# Shaping a nanobody against a DUF4065 protein

The target is a DUF4065 domain-containing protein from Planctomycetota, possibly just one domain of it: MDKRQIAIKLAVNTLGINFSVGSFQDRLILQKSVYLSQVAGVNFGYHYRWYLKGPYCNTLADDCYAVVHNEAEYNGWTLDEASSAVLKSKVKPLLNESTPDKLAKKLELLASVHFLIDRGQVSKSNIAGIVEVLKNNNKNFEYDEVKNALEELERYGLIGQEQNNS

The starting binder is a nanobody: QVQLQESGGGLVQAGGSLRLSCAASGNISSNYVPGWYRQAPGKERELVAGIFGNGAAVYADSVKGRFTISRDNAKNTVYLQMNSLKPEDTAVYYCAVYDVAFRPRGEEYGYWGQGTQVTVSS

Computed backbone of the complex, before any changes:
């Protein structure tokens, strides 16, 4: 098993998420959880593109299937302490939803909002603009849902807390 | 192509420290996953530590807390700082990188150094 596959297995375990590729929701949860982990500074080198359900990485999908096929490859392995601390403090709190369906929808929103802002396609100060762009991409999220997502991203330092006017 | 040259091995007493270096020619950027492996006599080669992107790392539990992998992208160099060395750490240490972005079938592409001997005396 390669080093990157070990690392994402350890990261997902640190986040308290079941590492499964059996359902679409499971795969979406893995994709967006690793996306947010990289945003938080735990970077494994996955490059995301915009797809139907927001940010997605094909090479991550391949690695996730390989991890599931090769059983528990993380026996005797440890993620560095700094990365573990970042995951626990900045990402794991975002994953506190009661059902996989609610978690998948929340993660889709968080990752999509961050991606659009990071790529300069919307401004975090224009919530209505974000709602419109999401709607144009067949993503029906309410204004308050987008606003709350932005507040969570800012709270955990995943986007800037105030945009410069420069 | 990536070519790797290890340095910094040698003989050291138990409890001592060594710093291994692996200089790469070519691109060892975000598409390459550097790692340190070791092979003790009569044993299989094992991964010791791997490092990603801007500093995320994995360690074998046998070296956790004693070894630190790091990279300096400006010098295309990967380091293994080895502290509190034990006789069990005696091995040939290999630097390896692979390009996970270049995996058309999910196969791993790897480049290996020649190895550097580390001997820890009791």
């Amino acid at each position: 098993m390669d080093k990157r596959q070990i690392a994402i297995k350890l990261a997902v375990n640190t986040l308290g998420i079941n590492f499964s590729v059996g359902s679409f929701q499971d795969r979406l949860i893995l994709q967006k959880s690793v996306y947010l982990s990289q945003v938080a500074g735990v970077n494994f080198g996955y490059h995301y593109r915009w797809y139907l359900k927001g940010p997605y990485c094909n090479t991550l999908a391949d690695d996730c299937y390989a991890v599931v096929h090769n059983e528990a490859e993380y026996n005797g392995w440890t993620l560095d302490e700094a990365s573990s601390a970042v995951l626990k403090s900045k990402v794991k709190p975002l994953l506190n939803e009661s059902t996989p369906d609610k978690l998948a929808k929340k993660l889709e929103l968080l990752a999509s909002v961050h991606f659009l802002i990071d790529r300069g396609q919307v401004s975090k100060s224009n919530i209505a603009g974000i709602v419109e762009v999401l709607k144009n991409n067949n993503k029906n999220f309410e204004y308050d849902e987008v606003k709350n997502a932005l507040e969570e991203l800012e709270r955990y330092g995943l986007i800037g807390q105030e945009q410069n006017n420069s | 192509q990536v070519q790797l040259q290890e340095s910094g091995g040698g003989l050291v007493q138990a409890g001592g420290s060594l710093r291994l270096s692996c200089a790469a020619s070519g691109n060892i950027s975000s598409n390459y996953v550097p790692g340190w492996y070791r092979q003790a006599p009569g044993k299989e080669r094992e991964l010791v530590a791997g490092i990603f992107g801007n500093g995320a790392a994995v360690y074998a539990d046998s070296v956790k807390g004693r070894f630190t992998i790091s990279r300096d992208n400006a010098k295309n160099t990967v380091y293994l700082q080895m502290n509190s060395l034990k006789p069990e750490d005696t091995a040939v240490y290999y630097c390896a990188v692979y390009d996970v972005a270049f995996r058309p079938r999910g196969e791993e592409y790897g480049y290996w150094g020649q190895g550097t001997q580390v001997t820890v005396s009791s």

Residues are numbered sequentially along each chain, not by an antibody scheme. All structures and binding effects here come from computation, and none has been measured.

The site combines a target helix carrying K3, R4, I6, A7 and L10, a strand running from W77 to L79, and nearby loops. The binder's CDR2 lays F52 and V58 against the helix, while its A57, Y59 and D61 make backbone hydrogen bonds to target D80, T78 and G76. Binder V33, Y37, L47 and Y98 surround target K3.

Every substitution is in the binder, and each variant is compared with the parent, the best design so far.

## CDR2 and the target's loops

What do N54G, A56V, F102V and G106D do together?

Result: Computed binding goes up, and this variant becomes the parent. In CDR2, G54 gives up a contact with target N43, while V56 packs against target V42, which alanine only brushed. Neither CDR3 position has a steady contact before or after. The nonpolar pairing of valines may contribute, but no single substitution can be credited.

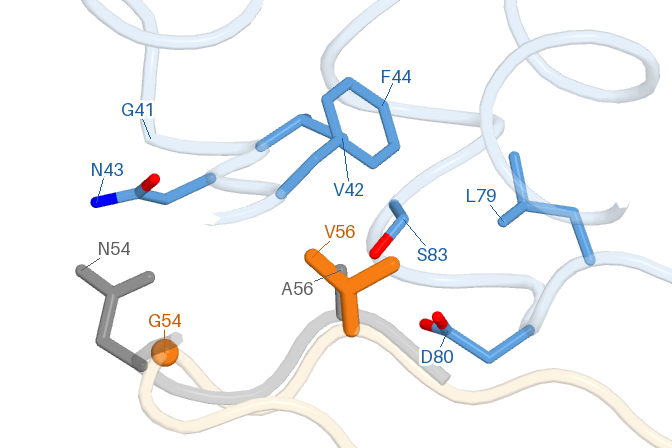
A56V and N54G near target V42, N43 and F44, with old side chains gray, new ones orange and target residues blue. Dashes in these pictures mark polar contacts in a single prediction; some don't hold up in repeat predictions, and the text doesn't count them.

What happens with V56Y?

Result: It is predicted to destabilize the complex severely. The model finds no reliable pose, so there are no new contacts to read. The space beside target V42 probably suits a compact side chain better than a long aromatic one.

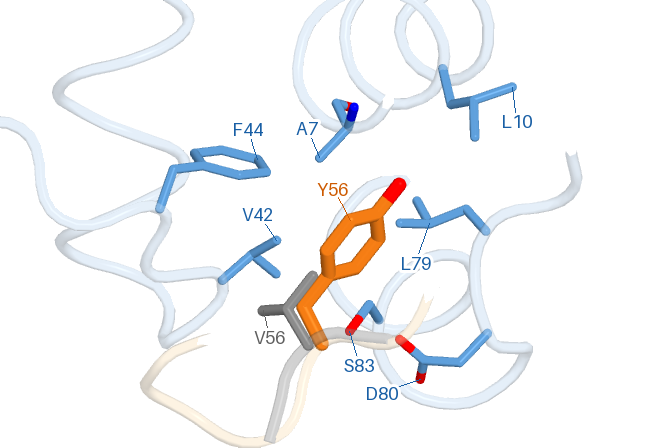
V56Y overlaid on the parent's pose, near target V42, F44 and L79.

How do F52W and A57V fare?

Result: The pair is expected to hurt badly, leaving the pose uncertain. In the parent, F52 rests on target K3, R4, A7 and F44, and A57 both packs and hydrogen-bonds with target D80. Added bulk at either position could disrupt that fit.

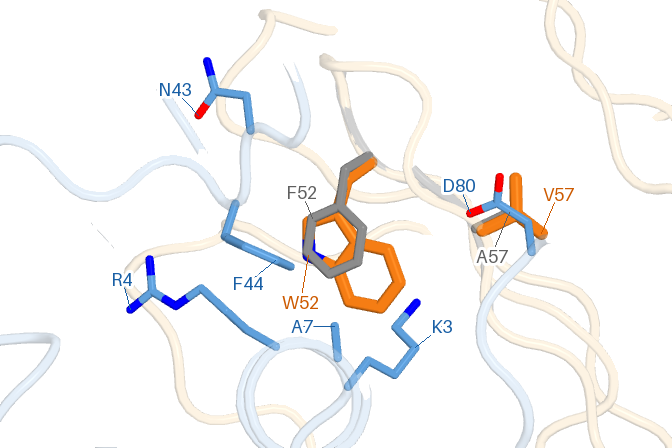
F52W and A57V with target K3, R4, A7, F44 and D80.

## CDR2 along the helix and strand

What does V58I change?

Result: It is predicted to stabilize the complex and joins the parent. Isoleucine keeps valine's contacts with target I6, A7 and L10 and also reaches target K3. Its extra carbon plausibly fills more of this largely nonpolar surface.

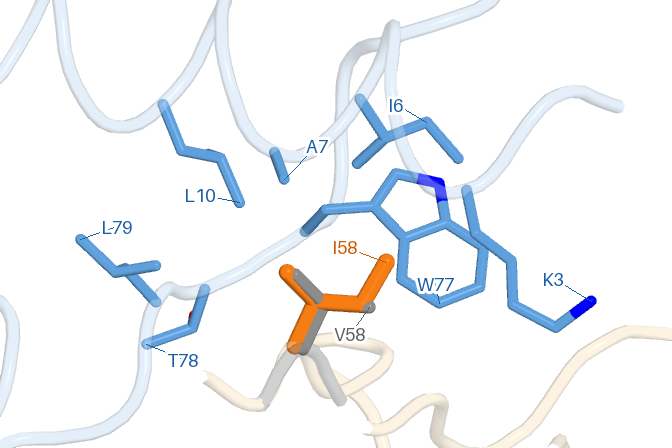
V58I beside target K3, I6, A7 and L10.

What about F52P, V56L, Y59W and Y98R?

Result: Computed binding falls sharply, and no dependable pose emerges. Proline removes the ring that covered the target helix, and arginine brings a positive charge to a position touching target K3. The side chains by target V42 and D80 also grow. Any of these could be responsible.

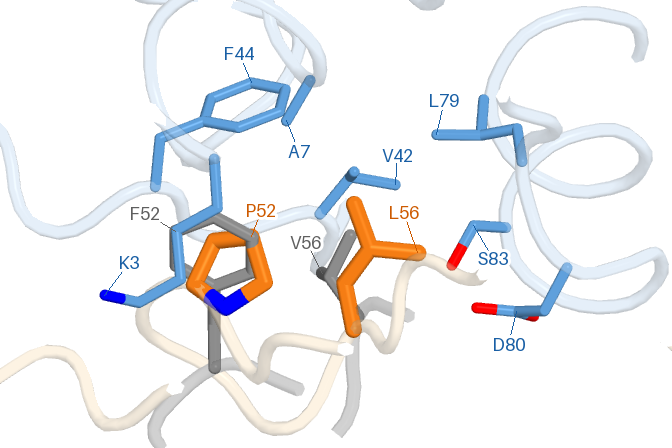
V56L and F52P with target K3, A7, V42 and F44.

How does I58V combined with R105S compare?

Result: This variant is predicted to be harmful. Valine loses the contact with target K3, consistent with the earlier comparison at 58. Position 105 in CDR3 has no steady contact either way, although binder R103 loses a salt bridge to target D63.

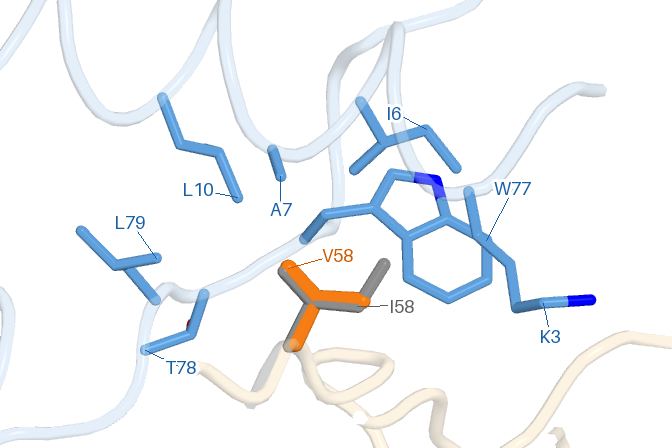
I58V beside target K3, I6, A7 and L10.

And I58F?

Result: Phenylalanine is expected to help, and the parent now carries it. The ring keeps target K3, I6 and L10 and trades A7 for W77, while binder F52 loses its contact with K3. Linking the helix to the strand's tryptophan may be what pays.

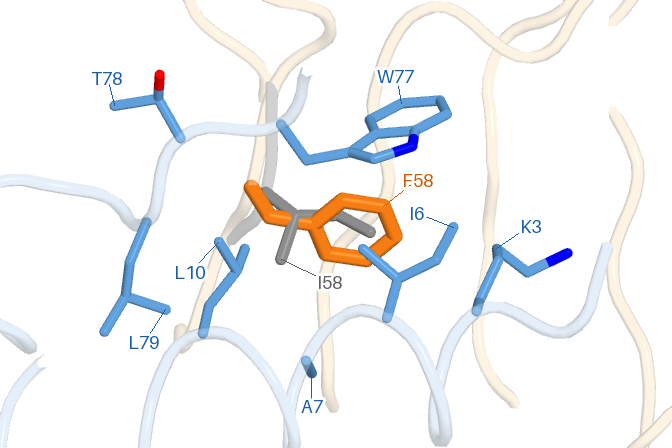
I58F among target K3, I6, L10 and W77.

What follows from G50A, F52S, Y59F and A96G?

Result: A large drop in computed binding, with no trustworthy pose. Serine cannot cover target R4, A7 and F44 as F52 does, making it a plausible cause. However, G50 and A96 both lie at the edge of target K3, and Y59 rests on target D80, so the blame cannot be assigned.

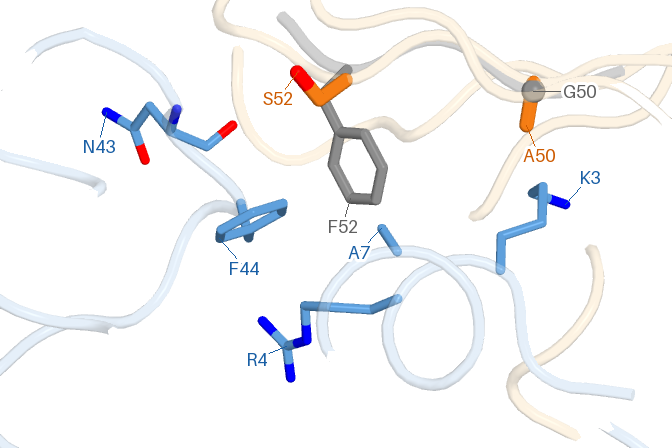
F52S and G50A overlaid on the parent's pose, near target K3, R4, A7 and F44.

What is the effect of Y59R?

Result: It is predicted to be harmless but no improvement, so the parent keeps tyrosine. Arginine stops packing against target D80 yet preserves the backbone hydrogen bond with target T78. The main chain seems to matter more here than the ring.

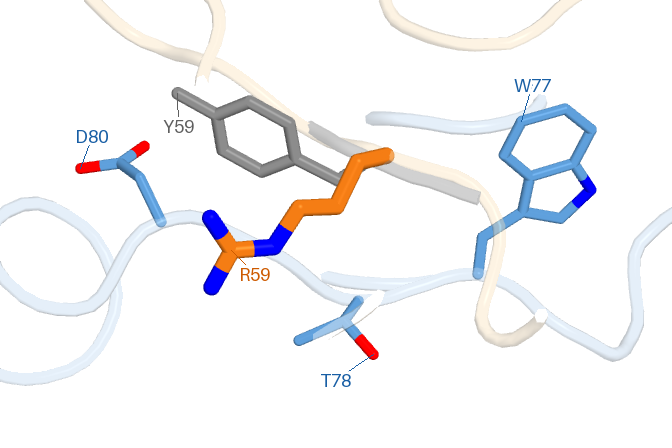
Y59R with target W77, T78 and D80.

## CDR3 and the target's N-terminal end

What do Y98F, V100R, P104K and R105I do?

Result: Together they are predicted to destabilize the complex greatly. F98 still packs on target K3, but without a hydroxyl it loses the hydrogen bonds to target D2 and the R4 backbone. R100 loses valine's backbone hydrogen bond to target R4 and puts like charges near each other. Position 104 stays out of contact, 105 stops grazing target M1, and binder F58 leaves target L10.

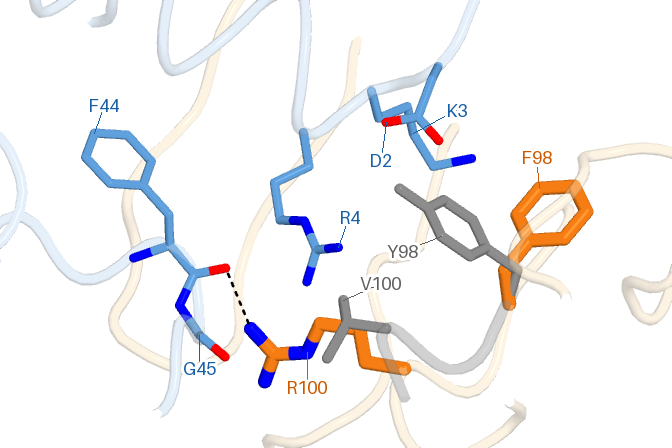
Y98F and V100R near target D2, K3 and R4.

How about F58V, V100A, R105S and D106G?

Result: Computed binding goes down steeply. V58 holds target I6 and L10 and picks up A7, but loses K3 and W77. A100 keeps the backbone hydrogen bond to target R4, and neither S105 nor G106 makes a steady contact. Reduced packing at 58 may contribute, though it is not isolated.

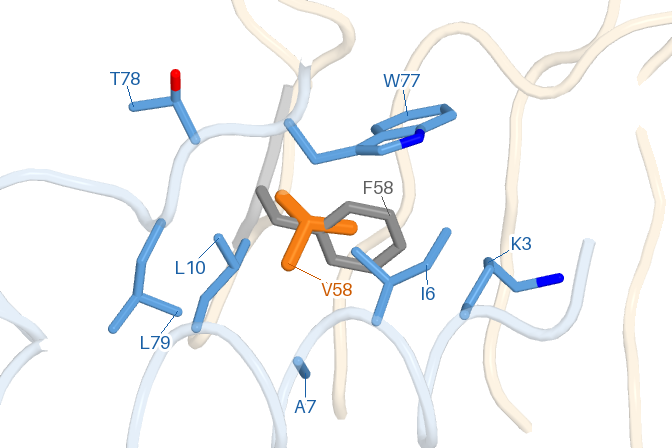
F58V beside target K3, I6, A7, L10 and W77.

Where do Y98L and P104T lead?

Result: They are expected to hurt. Leucine only skims target K3 and cannot make tyrosine's hydrogen bonds to target D2 and R4. Position 104 remains out of contact, and binder F58 again loses target L10. The lost tyrosine is the more visible explanation, but removing proline could also alter the loop.

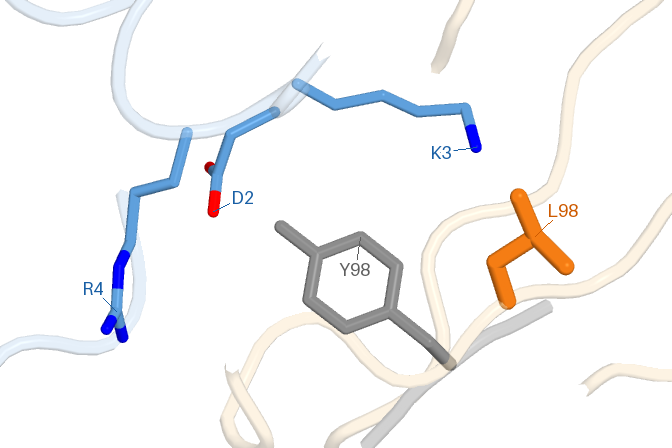
Y98L with target D2, K3 and R4.

What does A101E do?

Result: Computed binding is essentially unchanged, and the parent stays as it is. Alanine has no steady contact, and glutamate only brushes target G45 and H47, apparently too lightly to matter.

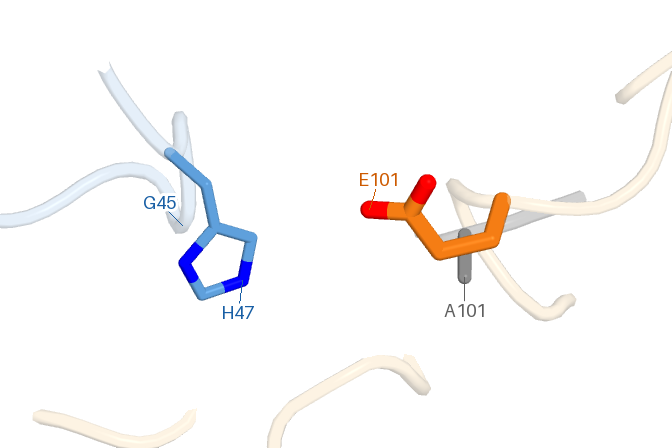
A101E near target G45 and H47.

## CDR1 and CDR2 around target K3

How do G35A and F52L turn out?

Result: The combination is predicted to be very harmful. Position 35 in CDR1 grazes target K3 before and after. L52 keeps target R4 and F44 but swaps A7 for K3. Binder F58 also loses target L10, and binder Y98 its hydrogen bond to target D2, suggesting a wider shift that either substitution could cause.

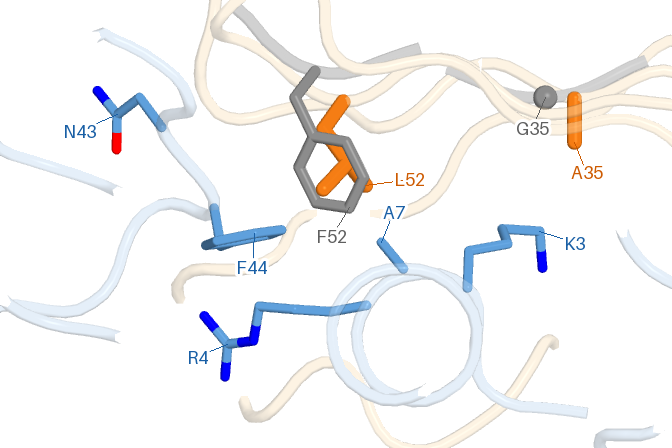
F52L and G35A with target K3, R4, A7 and F44.

What comes of F58L?

Result: Leucine is expected to hurt considerably. It touches target K3, I6 and A7 but loses L10 and W77. Binder F52 trades target F44 for K3, binder A60 leaves target W77, and binder Y98 loses its bond to target D2. Being hydrophobic is evidently not enough, and shape probably matters too.

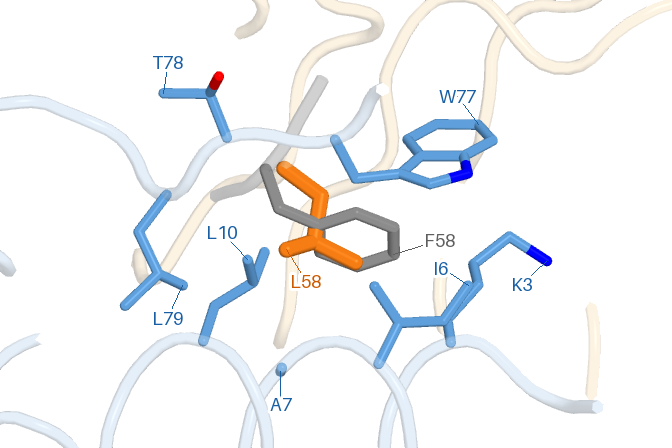
F58L among target K3, I6, A7, L10 and W77.

What happens with F58W?

Result: Computed binding drops a long way. Tryptophan keeps target K3, I6 and W77 and gains A7, but loses L10, and binder Y98's hydrogen bond to target D2 disappears. The larger ring may not settle as well against the helix.

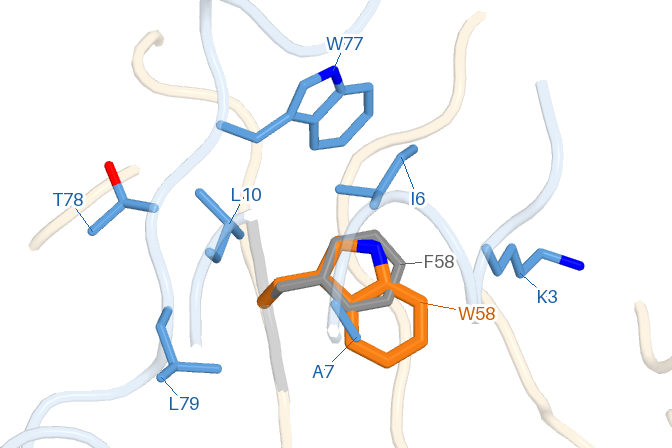
F58W among target K3, I6, A7, L10 and W77.

What do P34A and F58V do together?

Result: They are predicted to stabilize the complex, and both are kept. V58 gives up target K3 but covers I6, A7, L10 and W77. Binder F52 regains K3, while binder Y98 loses its bond to target D2.

This variant differs from the earlier V58 parent only by P34A, which points to that substitution as the source of the gain. Position 34 in CDR1 merely grazes target K3 with either residue, so its contacts do not explain why. Removing proline may let the neighbouring backbone adjust.

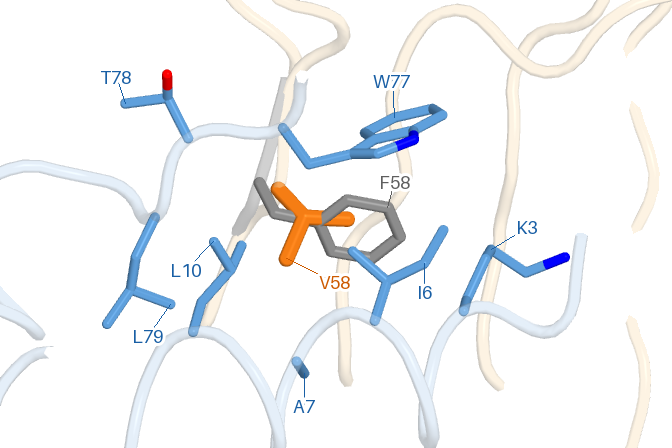
F58V with target I6, A7, L10 and W77.

## The whole interface

That last variant is the best overall, with a confidently modelled interface and far better predicted binding than the start. It carries P34A, N54G, A56V, F102V and G106D: QVQLQESGGGLVQAGGSLRLSCAASGNISSNYVAGWYRQAPGKERELVAGIFGGGVAVYADSVKGRFTISRDNAKNTVYLQMNSLKPEDTAVYYCAVYDVAVRPRDEEYGYWGQGTQVTVSS

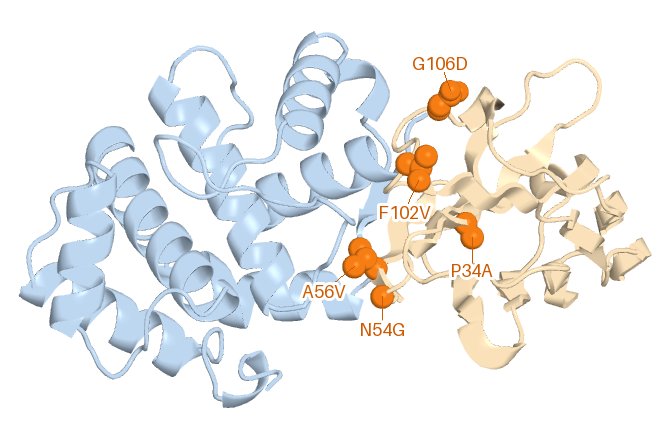
The final complex, with the target pale blue, the binder pale orange and side chains that differ from the start as orange spheres.

The predictions favor a binder that packs against the target's helix while pairing its backbone with target G76, T78 and D80. Binder V33, Y37, L47 and Y98 enclose target K3, and in the final model binder R105 forms salt bridges with target D2 and D63.

Binder position 58 needs a nonpolar side chain of suitable shape, and every favored one reaches target L10. With proline at 34, phenylalanine leads isoleucine, which leads valine, but valine with alanine at 34 does best. Position 56 favors a compact residue such as valine against target V42.

Binder F52 and Y98 are worth keeping, since every variant replacing either has lower computed binding. Neither is tested alone, however, and Y98's bond to target D2 appears dispensable. Positions 59 and 101 tolerate the charged residues tried. The predictions argue against tyrosine at 56 and leucine or tryptophan at 58 and, less certainly, against added positive charge beside target K3 and R4.